# A nanobody against an Lrp/AsnC ligand-binding domain

A tyrosine on a helix marks one side of this site on the Lrp/AsnC ligand binding domain-containing protein from Phyllobacteriaceae. Beside it lie an acidic loop and a strand, and farther along are the two ends of the target chain.

Target: MKPVFVQLRCQPGKTYEVADALYKREIASELYSTSGDYDLLLKVYIEDGVDVGKFINDNVANIPGIVRSLTTLTFRAF

Starting nanobody: QVQLVESGGGLVQAEGSLRLSCLVSGDVSFDDNVGWYRQAPGKQREFVARILILDRAKYADSVRGRFTISKDNSKKTLYLQMGSLQPEDTAVYYCRLDDYDSYWGQGTQVTVSS

The two are predicted to dock like this:
Amino acid sequence: MKPVFVQLRCQPGKTYEVADALYKREIASELYSTSGDYDLLLKVYIEDGVDVGKFINDNVANIPGIVRSLTTLTFRAF
Amino acid sequence: QVQLVESGGGLVQAEGSLRLSCLVSGDVSFDDNVGWYRQAPGKQREFVARILILDRAKYADSVRGRFTISKDNSKKTLYLQMGSLQPEDTAVYYCRLDDYDSYWGQGTQVTVSS
């Protein structure tokens, strides 16, 4: 599996609640608060053959308090 | 060279327990990128458990509540504590490490007799 990264922008005051929801959904391999245009950086491993877009929509993007997201696929580590 | 070596399999009676270990060696990051899979005779390999953030874990529904995954970072060892074993848990159990490439152990046989 290659890791998928998701950056999340949260409603003001909702970042902790979104992070807690991600923690409880049994999907987060890593989760960080970040500066800049996004509030959270999520790392997930998605099983081979699973639709990444659908997985993110069903397990991440439906969490209350998320304003927008950016999904980044990765291909190799250097 | 990356190498994964499972141990702790064997024959056990129903309702019994086993603890599997997987020693990871080589030039690879041992972090939240490890899990257990199993393959029963005539079936496809299936997910069992994976390490997540902050002592969380993901489990297949069929083993939730009976199996516990854990790791020891200092020993680069992944564990699977299996309790309340049933004949349906009979399989070869594999540890897996994902670092863009997927690394598999050679497997350890678990046989649960009635």
């Amino acid at each position: 599996m290659k890791p998928v990264f998701v950056q999340l922008r949260c409603q003001p005051g909702k970042t902790y609640e979104v992070a807690d929801a991600l923690y409880k959904r049994e999907i987060a391999s890593e989760l960080y608060s970040t500066s800049g245009d996004y509030d959270l950086l999520l790392k997930v491993y998605i099983e081979d053959g699973v639709d990444v877009g659908k997985f993110i929509n069903d397990n991440v993007a439906n969490i209350p308090g998320i304003v927008r997201s950016l999904t980044t696929l990765t291909f190799r580590a250097f | 060279q990356v190498q994964l070596v499972e141990s702790g399999g064997g024959l056990v009676q129903a309702e019994g327990s086993l603890r599997l270990s997987c020693l990871v060696s080589g030039d690879v990051s041992f972090d939240d990128n490890v899990g257990w899979y199993r393959q029963a005779p005539g079936k496809q390999r299936e997910f069992v458990a994976r390490i997540l953030i902050l002592d969380r874990a993901k489990y297949a529904d069929s083993v939730r509540g009976r199996f516990t995954i854990s790791k020891d970072n200092s020993k680069k060892t992944l564990y699977l504590q299996m309790g309340s074993l049933q004949p349906e848990d009979t399989a070869v159990y594999y540890c897996r490490l994902d670092d863009y490439d997927s690394y598999w152990g050679q497997g350890t046989q678990v046989t649960v007799s009635s």

All structures and outcomes here came from computational prediction, and none was measured. Each step was compared with the template, the best design up to that point. Residues are numbered sequentially along each chain, not by an antibody scheme.

## The CDR loops along the target's strands

Step 1 combined D32Y/A57L/D98S. Binder D32 in CDR1 had rested on target S29, A57 in CDR2 had grazed target E26, and D98 in CDR3 had hydrogen-bonded to the backbone of target M1 while packing against M1 and Y45. Predicted binding was much weaker. No reliable pose emerged, and no single substitution could be blamed.

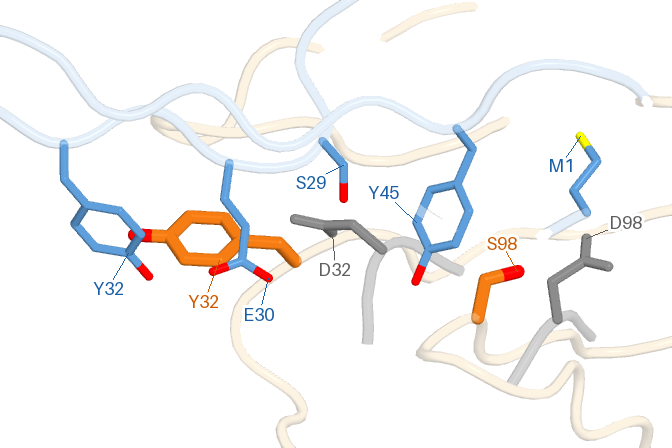
D32Y and D98S near target M1, S29, E30, Y32 and Y45, with old side chains gray, new ones orange and target residues blue. Here and below, any dashes link polar atoms that lie close in one sampled model; the text goes by what most predictions agree on, which may be fewer bonds.

Step 2, L52V, shortened a CDR2 leucine that lay across target E26, I27 and A28. The modelled strength of binding shrank sharply, and the complex could not be placed with confidence. Valine is shorter and branches close to the backbone, so it probably could not cover this loop as leucine did.

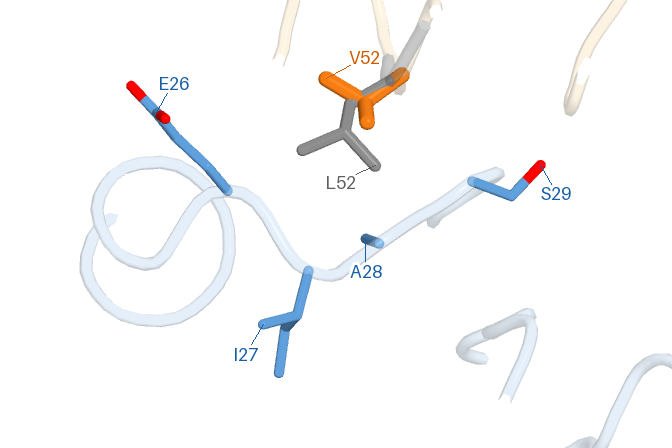
L52V beside target E26, I27, A28 and S29.

Step 3, N33V, replaced a CDR1 asparagine that leaned on target Y45. Predicted affinity stood far below the template's, with no dependable pose. The two residues are similar in size, which suggested that the amide's polarity or shape mattered.

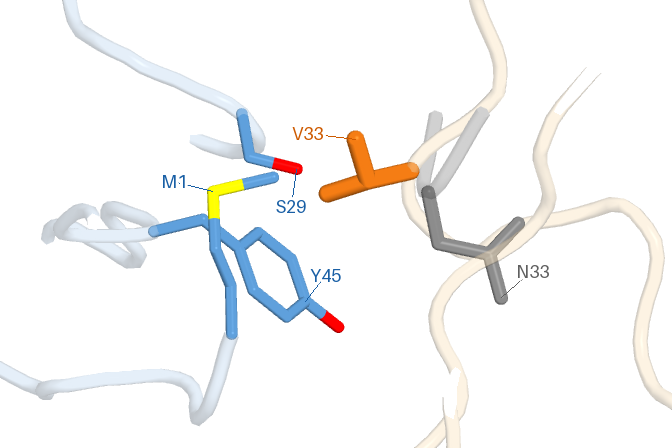
N33V with target M1, S29 and Y45.

Step 4, A57T, enlarged the binder alanine that grazed target E26. Taken on its own, it appeared to strongly disfavor binding in the model, and the pose was again uncertain. So slight a contact did not explain this, though CDR2 may need a small residue here to hold its shape. The starting design remained the template.

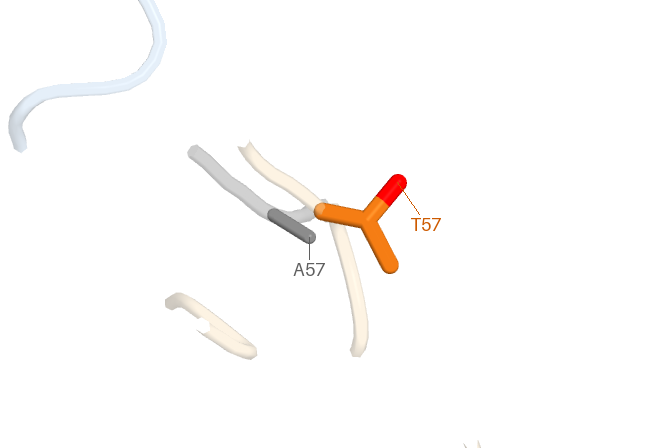
A57T, with no target residue close enough to draw.

## The chain ends and the helix

Step 5, Y100W, changed a CDR3 tyrosine that packed against target K2, P3 and T74 through A77 and hydrogen-bonded to T74. The prediction was that it may render the binder more potent, and it became the template. Tryptophan kept the T74 bond and the packing, except with F75, while binder R56 lost a bond to the backbone of target K24. The broader ring probably fitted the surface between the chain ends better, with its NH still able to donate a hydrogen bond.

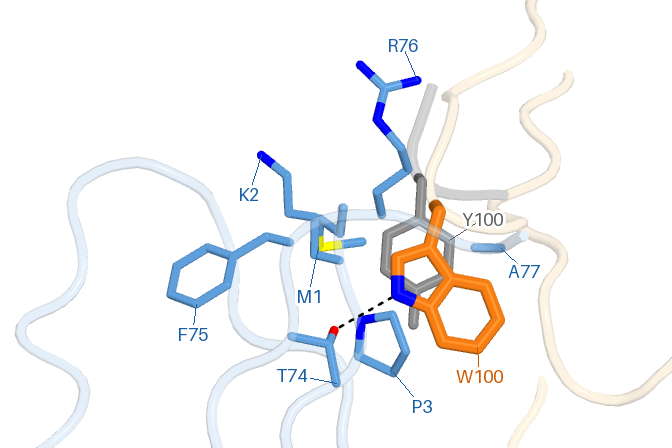
Y100W among target M1, K2, P3 and T74 through A77.

Step 6, R56N, replaced a CDR2 arginine that hydrogen-bonded to the backbone of target Y23, the helix tyrosine. By the model's reckoning the variant was a stronger binder, and it was carried forward. Asparagine kept that bond and also packed against Y23, although binder D98 lost touch with target Y45. A short amide may make the bond with less flexibility to give up.

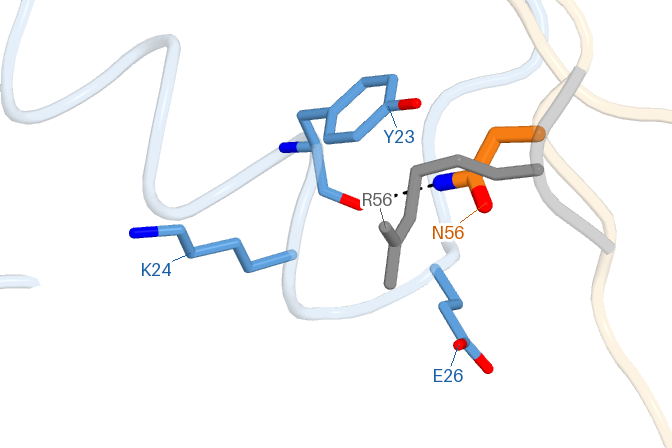
R56N beside target Y23, K24 and E26.

Step 7, D98V, removed the binder aspartate that packed on target M1 and bonded to its backbone. Predicted binding was far weaker, and no trustworthy pose was found. Valine's side chain cannot accept a hydrogen bond, and a carboxylate likely suits the target's amino terminus better.

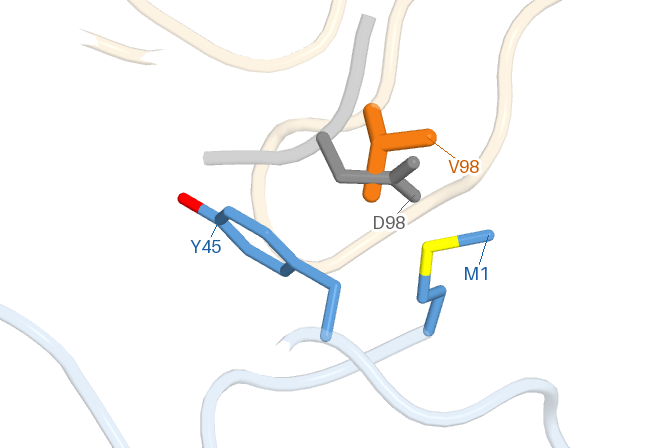
D98V near target M1 and Y45.

## CDR2 and its neighbors

Step 8, K58F, exchanged a CDR2 lysine that only brushed target E26. The computed strength of binding fell steeply, leaving the pose unresolved. A bulky nonpolar ring was probably a poor neighbor for the glutamate.

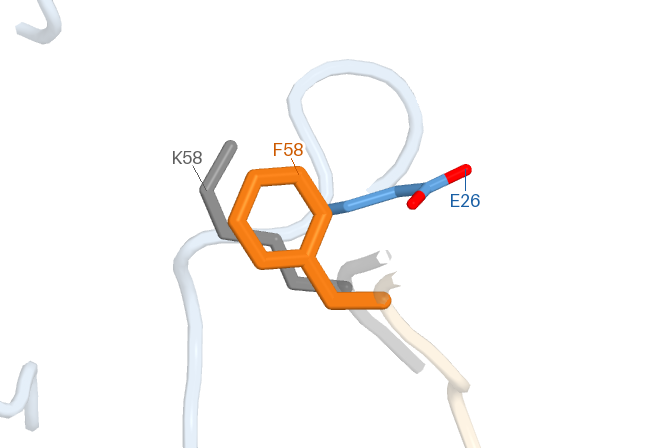
K58F beside target E26.

Step 9 combined N33S/Y59Q/S102G. Binder N33 had packed on target Y45, Y59 had no steady partner on the target, and S102 had hydrogen-bonded to the backbone of target M1. Expected affinity stood well below the template's. With three substitutions and no convincing pose, the cause could not be assigned.

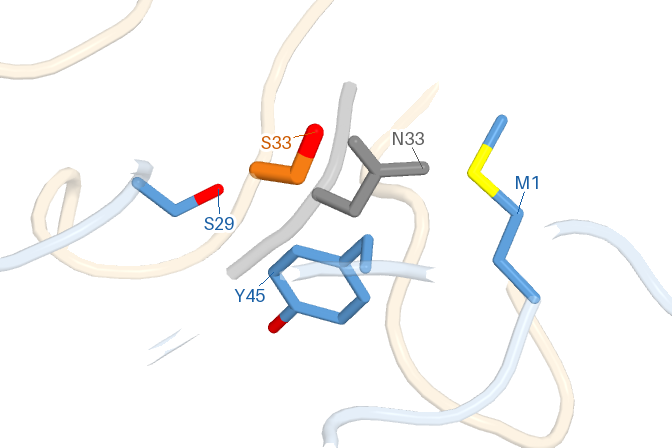
N33S with target M1, S29 and Y45.

Step 10, I53Y, changed a CDR2 isoleucine that packed against target Y23, A28, E30 and L31 and shared a backbone-to-backbone hydrogen bond with A28. Taken alone, it appeared to favor binding in the prediction and joined the template. Tyrosine kept the A28 bond and the packing on Y23, A28 and L31, though not E30, and binder L54 gained a backbone hydrogen bond to Y23. The ring may have filled the space between helix and strand more fully, settling the loop.

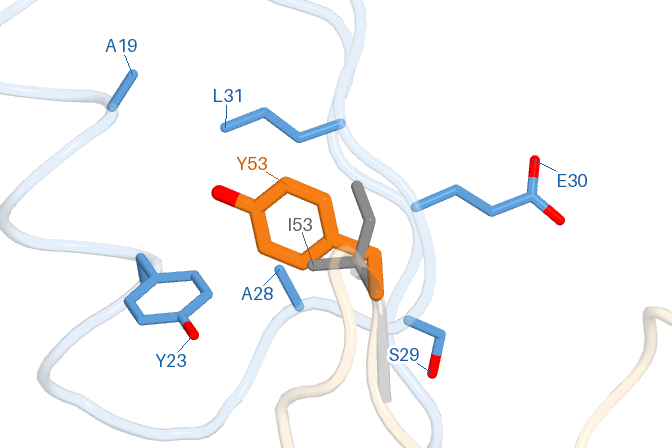
I53Y among target A19, Y23, A28, S29, E30 and L31.

Step 11, R50K, replaced a CDR2 arginine that by now formed a salt bridge with target E47. The model left the binder about equally potent, and the template kept its arginine. Lysine hydrogen-bonded to the backbone of target Y45 instead, apparently trading one polar contact for another of similar value.

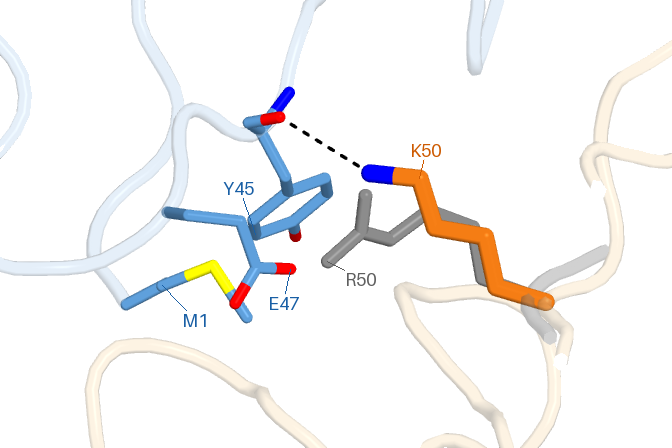
R50K near target M1, Y45 and E47.

## Around target Y45

Step 12 combined N33F/N56R/W100Y. Binder N33 had packed on target Y45, N56 had packed on Y23 and bonded to its backbone, and W100 had sat between the target's chain ends, bonded to T74. By the model's reckoning this was a much weaker binder. F33 touched target M1 and Y45, R56 traded the Y23 bond for a salt bridge with E26, and Y100 regained F75. Binder R50 gained a bond to target S29 but lost its E47 bridge, while binder Y37 and L52 lost packing on E47 and I27, respectively. Two earlier gains had been undone at once, so the phenylalanine's share was unknown.

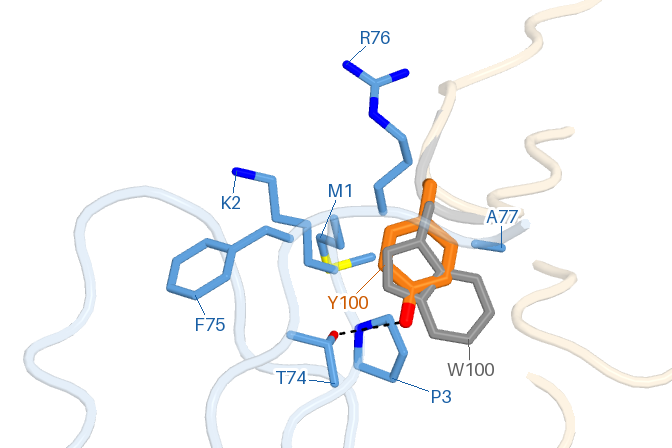
W100Y among target M1, K2, P3 and T74 through A77.

Step 13, N33D, turned the binder amide against target Y45 into a carboxylate. Predicted binding was much weaker. Aspartate kept the packing and added hydrogen bonds to target S29 and Y45, but binder L54 lost its backbone bond to Y23. Enclosing a charge at an already acidic site may have cost more than the new bonds repaid.

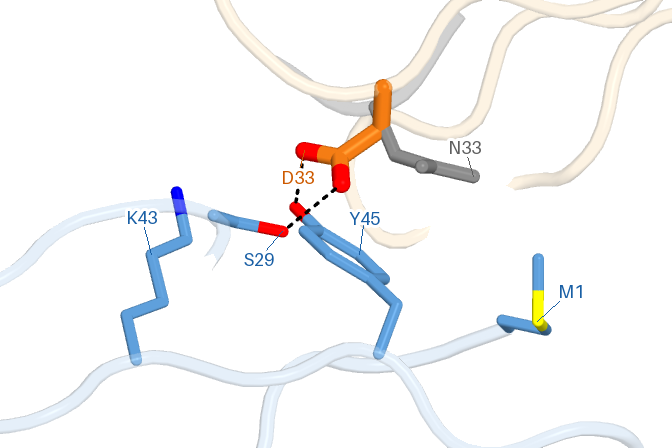
N33D with target M1, S29, K43 and Y45.

## The acidic rim

Step 14, D55N, neutralized a CDR2 aspartate with no lasting target contact. The modelled strength of binding persisted, and the template was unchanged. Asparagine found no steady partner either, so this charge seemed to matter little.

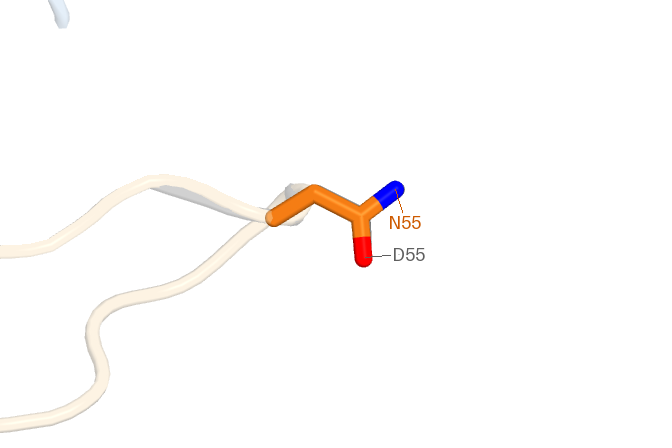
D55N, with no target residue close enough to draw.

Step 15, K58N, returned to the binder lysine that brushed target E26. Predicted affinity stood about level with the template's, and lysine was retained. Asparagine packed against E26 and hydrogen-bonded to it. Read alongside K58F, this suggested that the position preferred a polar residue but did not require a positive charge.

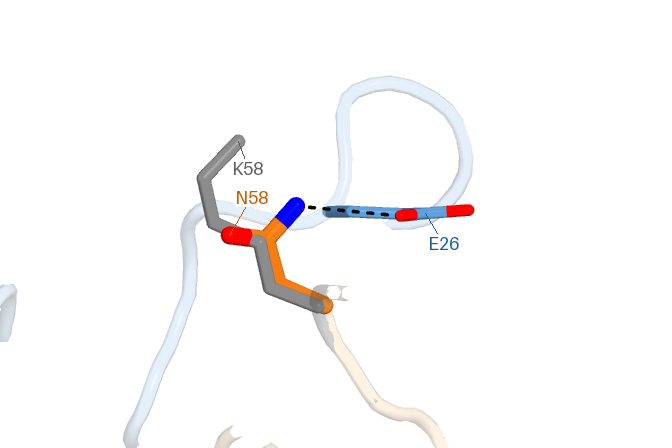
K58N beside target E26.

Step 16 combined D31T/R50K/L54R. Binder D31 had grazed target E30, R50 had bridged to E47, and L54 had packed on Y23 and made a backbone hydrogen bond to it. Taken together, they appeared to favor binding in the model and formed the new template. T31 had no steady contact, K50 bonded to the backbone of target Y45, and R54 kept both interactions with Y23. Since R50K alone had been neutral, the gain probably involved one or both of the others. Each made the binder less negative near an acidic surface, but neither was tested separately.

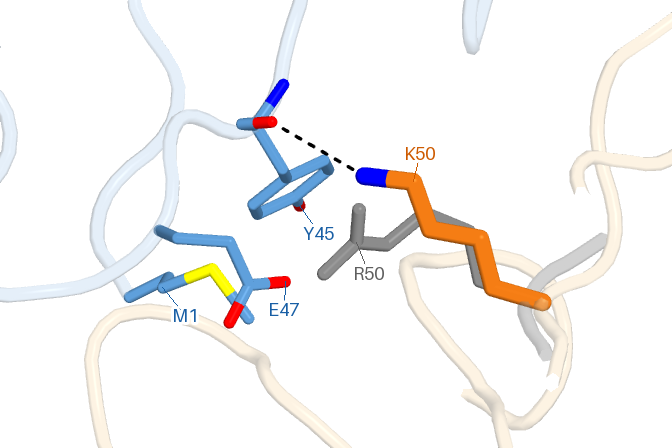
R50K near target M1, Y45 and E47.

Step 17, D99L, replaced a CDR3 aspartate in faint contact with target M1. The prediction was that it may render the binder far less potent, and it was not kept. Leucine only skimmed target A77. Binder R96 gained a salt bridge to target E47 and W100 reached F75, but binder Y37 lost its hydrogen bond and packing with E47, and K50 lost its bond to Y45. These scattered changes suggested that the aspartate had helped position CDR3, and with it the rest of the binder.

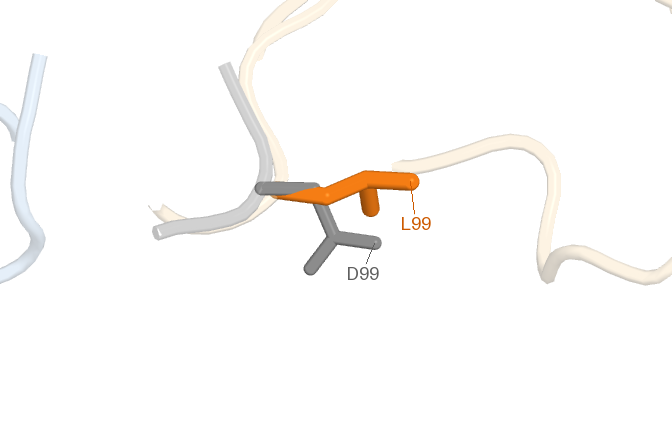
D99L, with no target residue close enough to draw.

## What this target asks of a binder

The best design carried D31T/R50K/I53Y/L54R/R56N/Y100W. It had a confidently modelled interface and was predicted to bind far better than the starting nanobody.

Best design: QVQLVESGGGLVQAEGSLRLSCLVSGDVSFTDNVGWYRQAPGKQREFVAKILYRDNAKYADSVRGRFTISKDNSKKTLYLQMGSLQPEDTAVYYCRLDDWDSYWGQGTQVTVSS

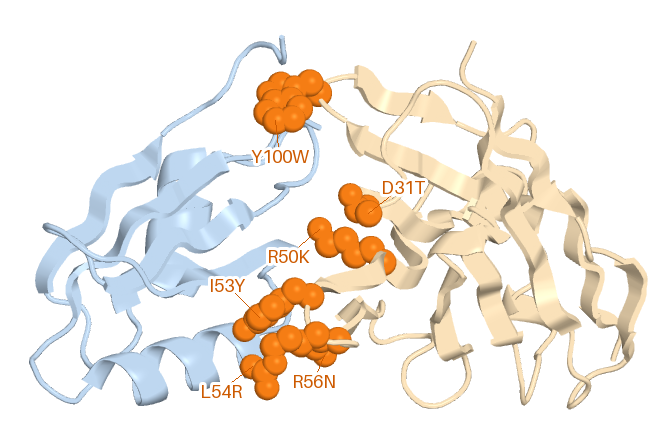
The whole complex, with the target pale blue, the binder pale orange and side chains that differ from the start as orange spheres.

The predictions favored aromatic side chains at two binder positions: tyrosine at 53, against target Y23, A28 and L31, and tryptophan at 100, between the target's chain ends. Around the first, they favored leucine at 52 across target E26 to A28 and asparagine at 56 against Y23. Toward the second, they favored asparagine at 33 on target Y45 and aspartate at 98 on M1.

Polar contacts completed the modelled interface. Binder Y37 bonded to target E47 and S102 to M1, while binder D32, R64 and R96 formed salt bridges with target K43, E26 and D48, respectively. Position 50 accepted arginine or lysine, and 58 accepted lysine or asparagine. A less negative binder may also suit this site, although that evidence came from a combined step.

The predictions disfavored valine at 52, valine or aspartate at 33, threonine at 57, and nonpolar replacements at 58, 98 and 99. Extra hydrogen bonds did not guarantee a predicted gain, and residues with only faint target contact were not necessarily free to change.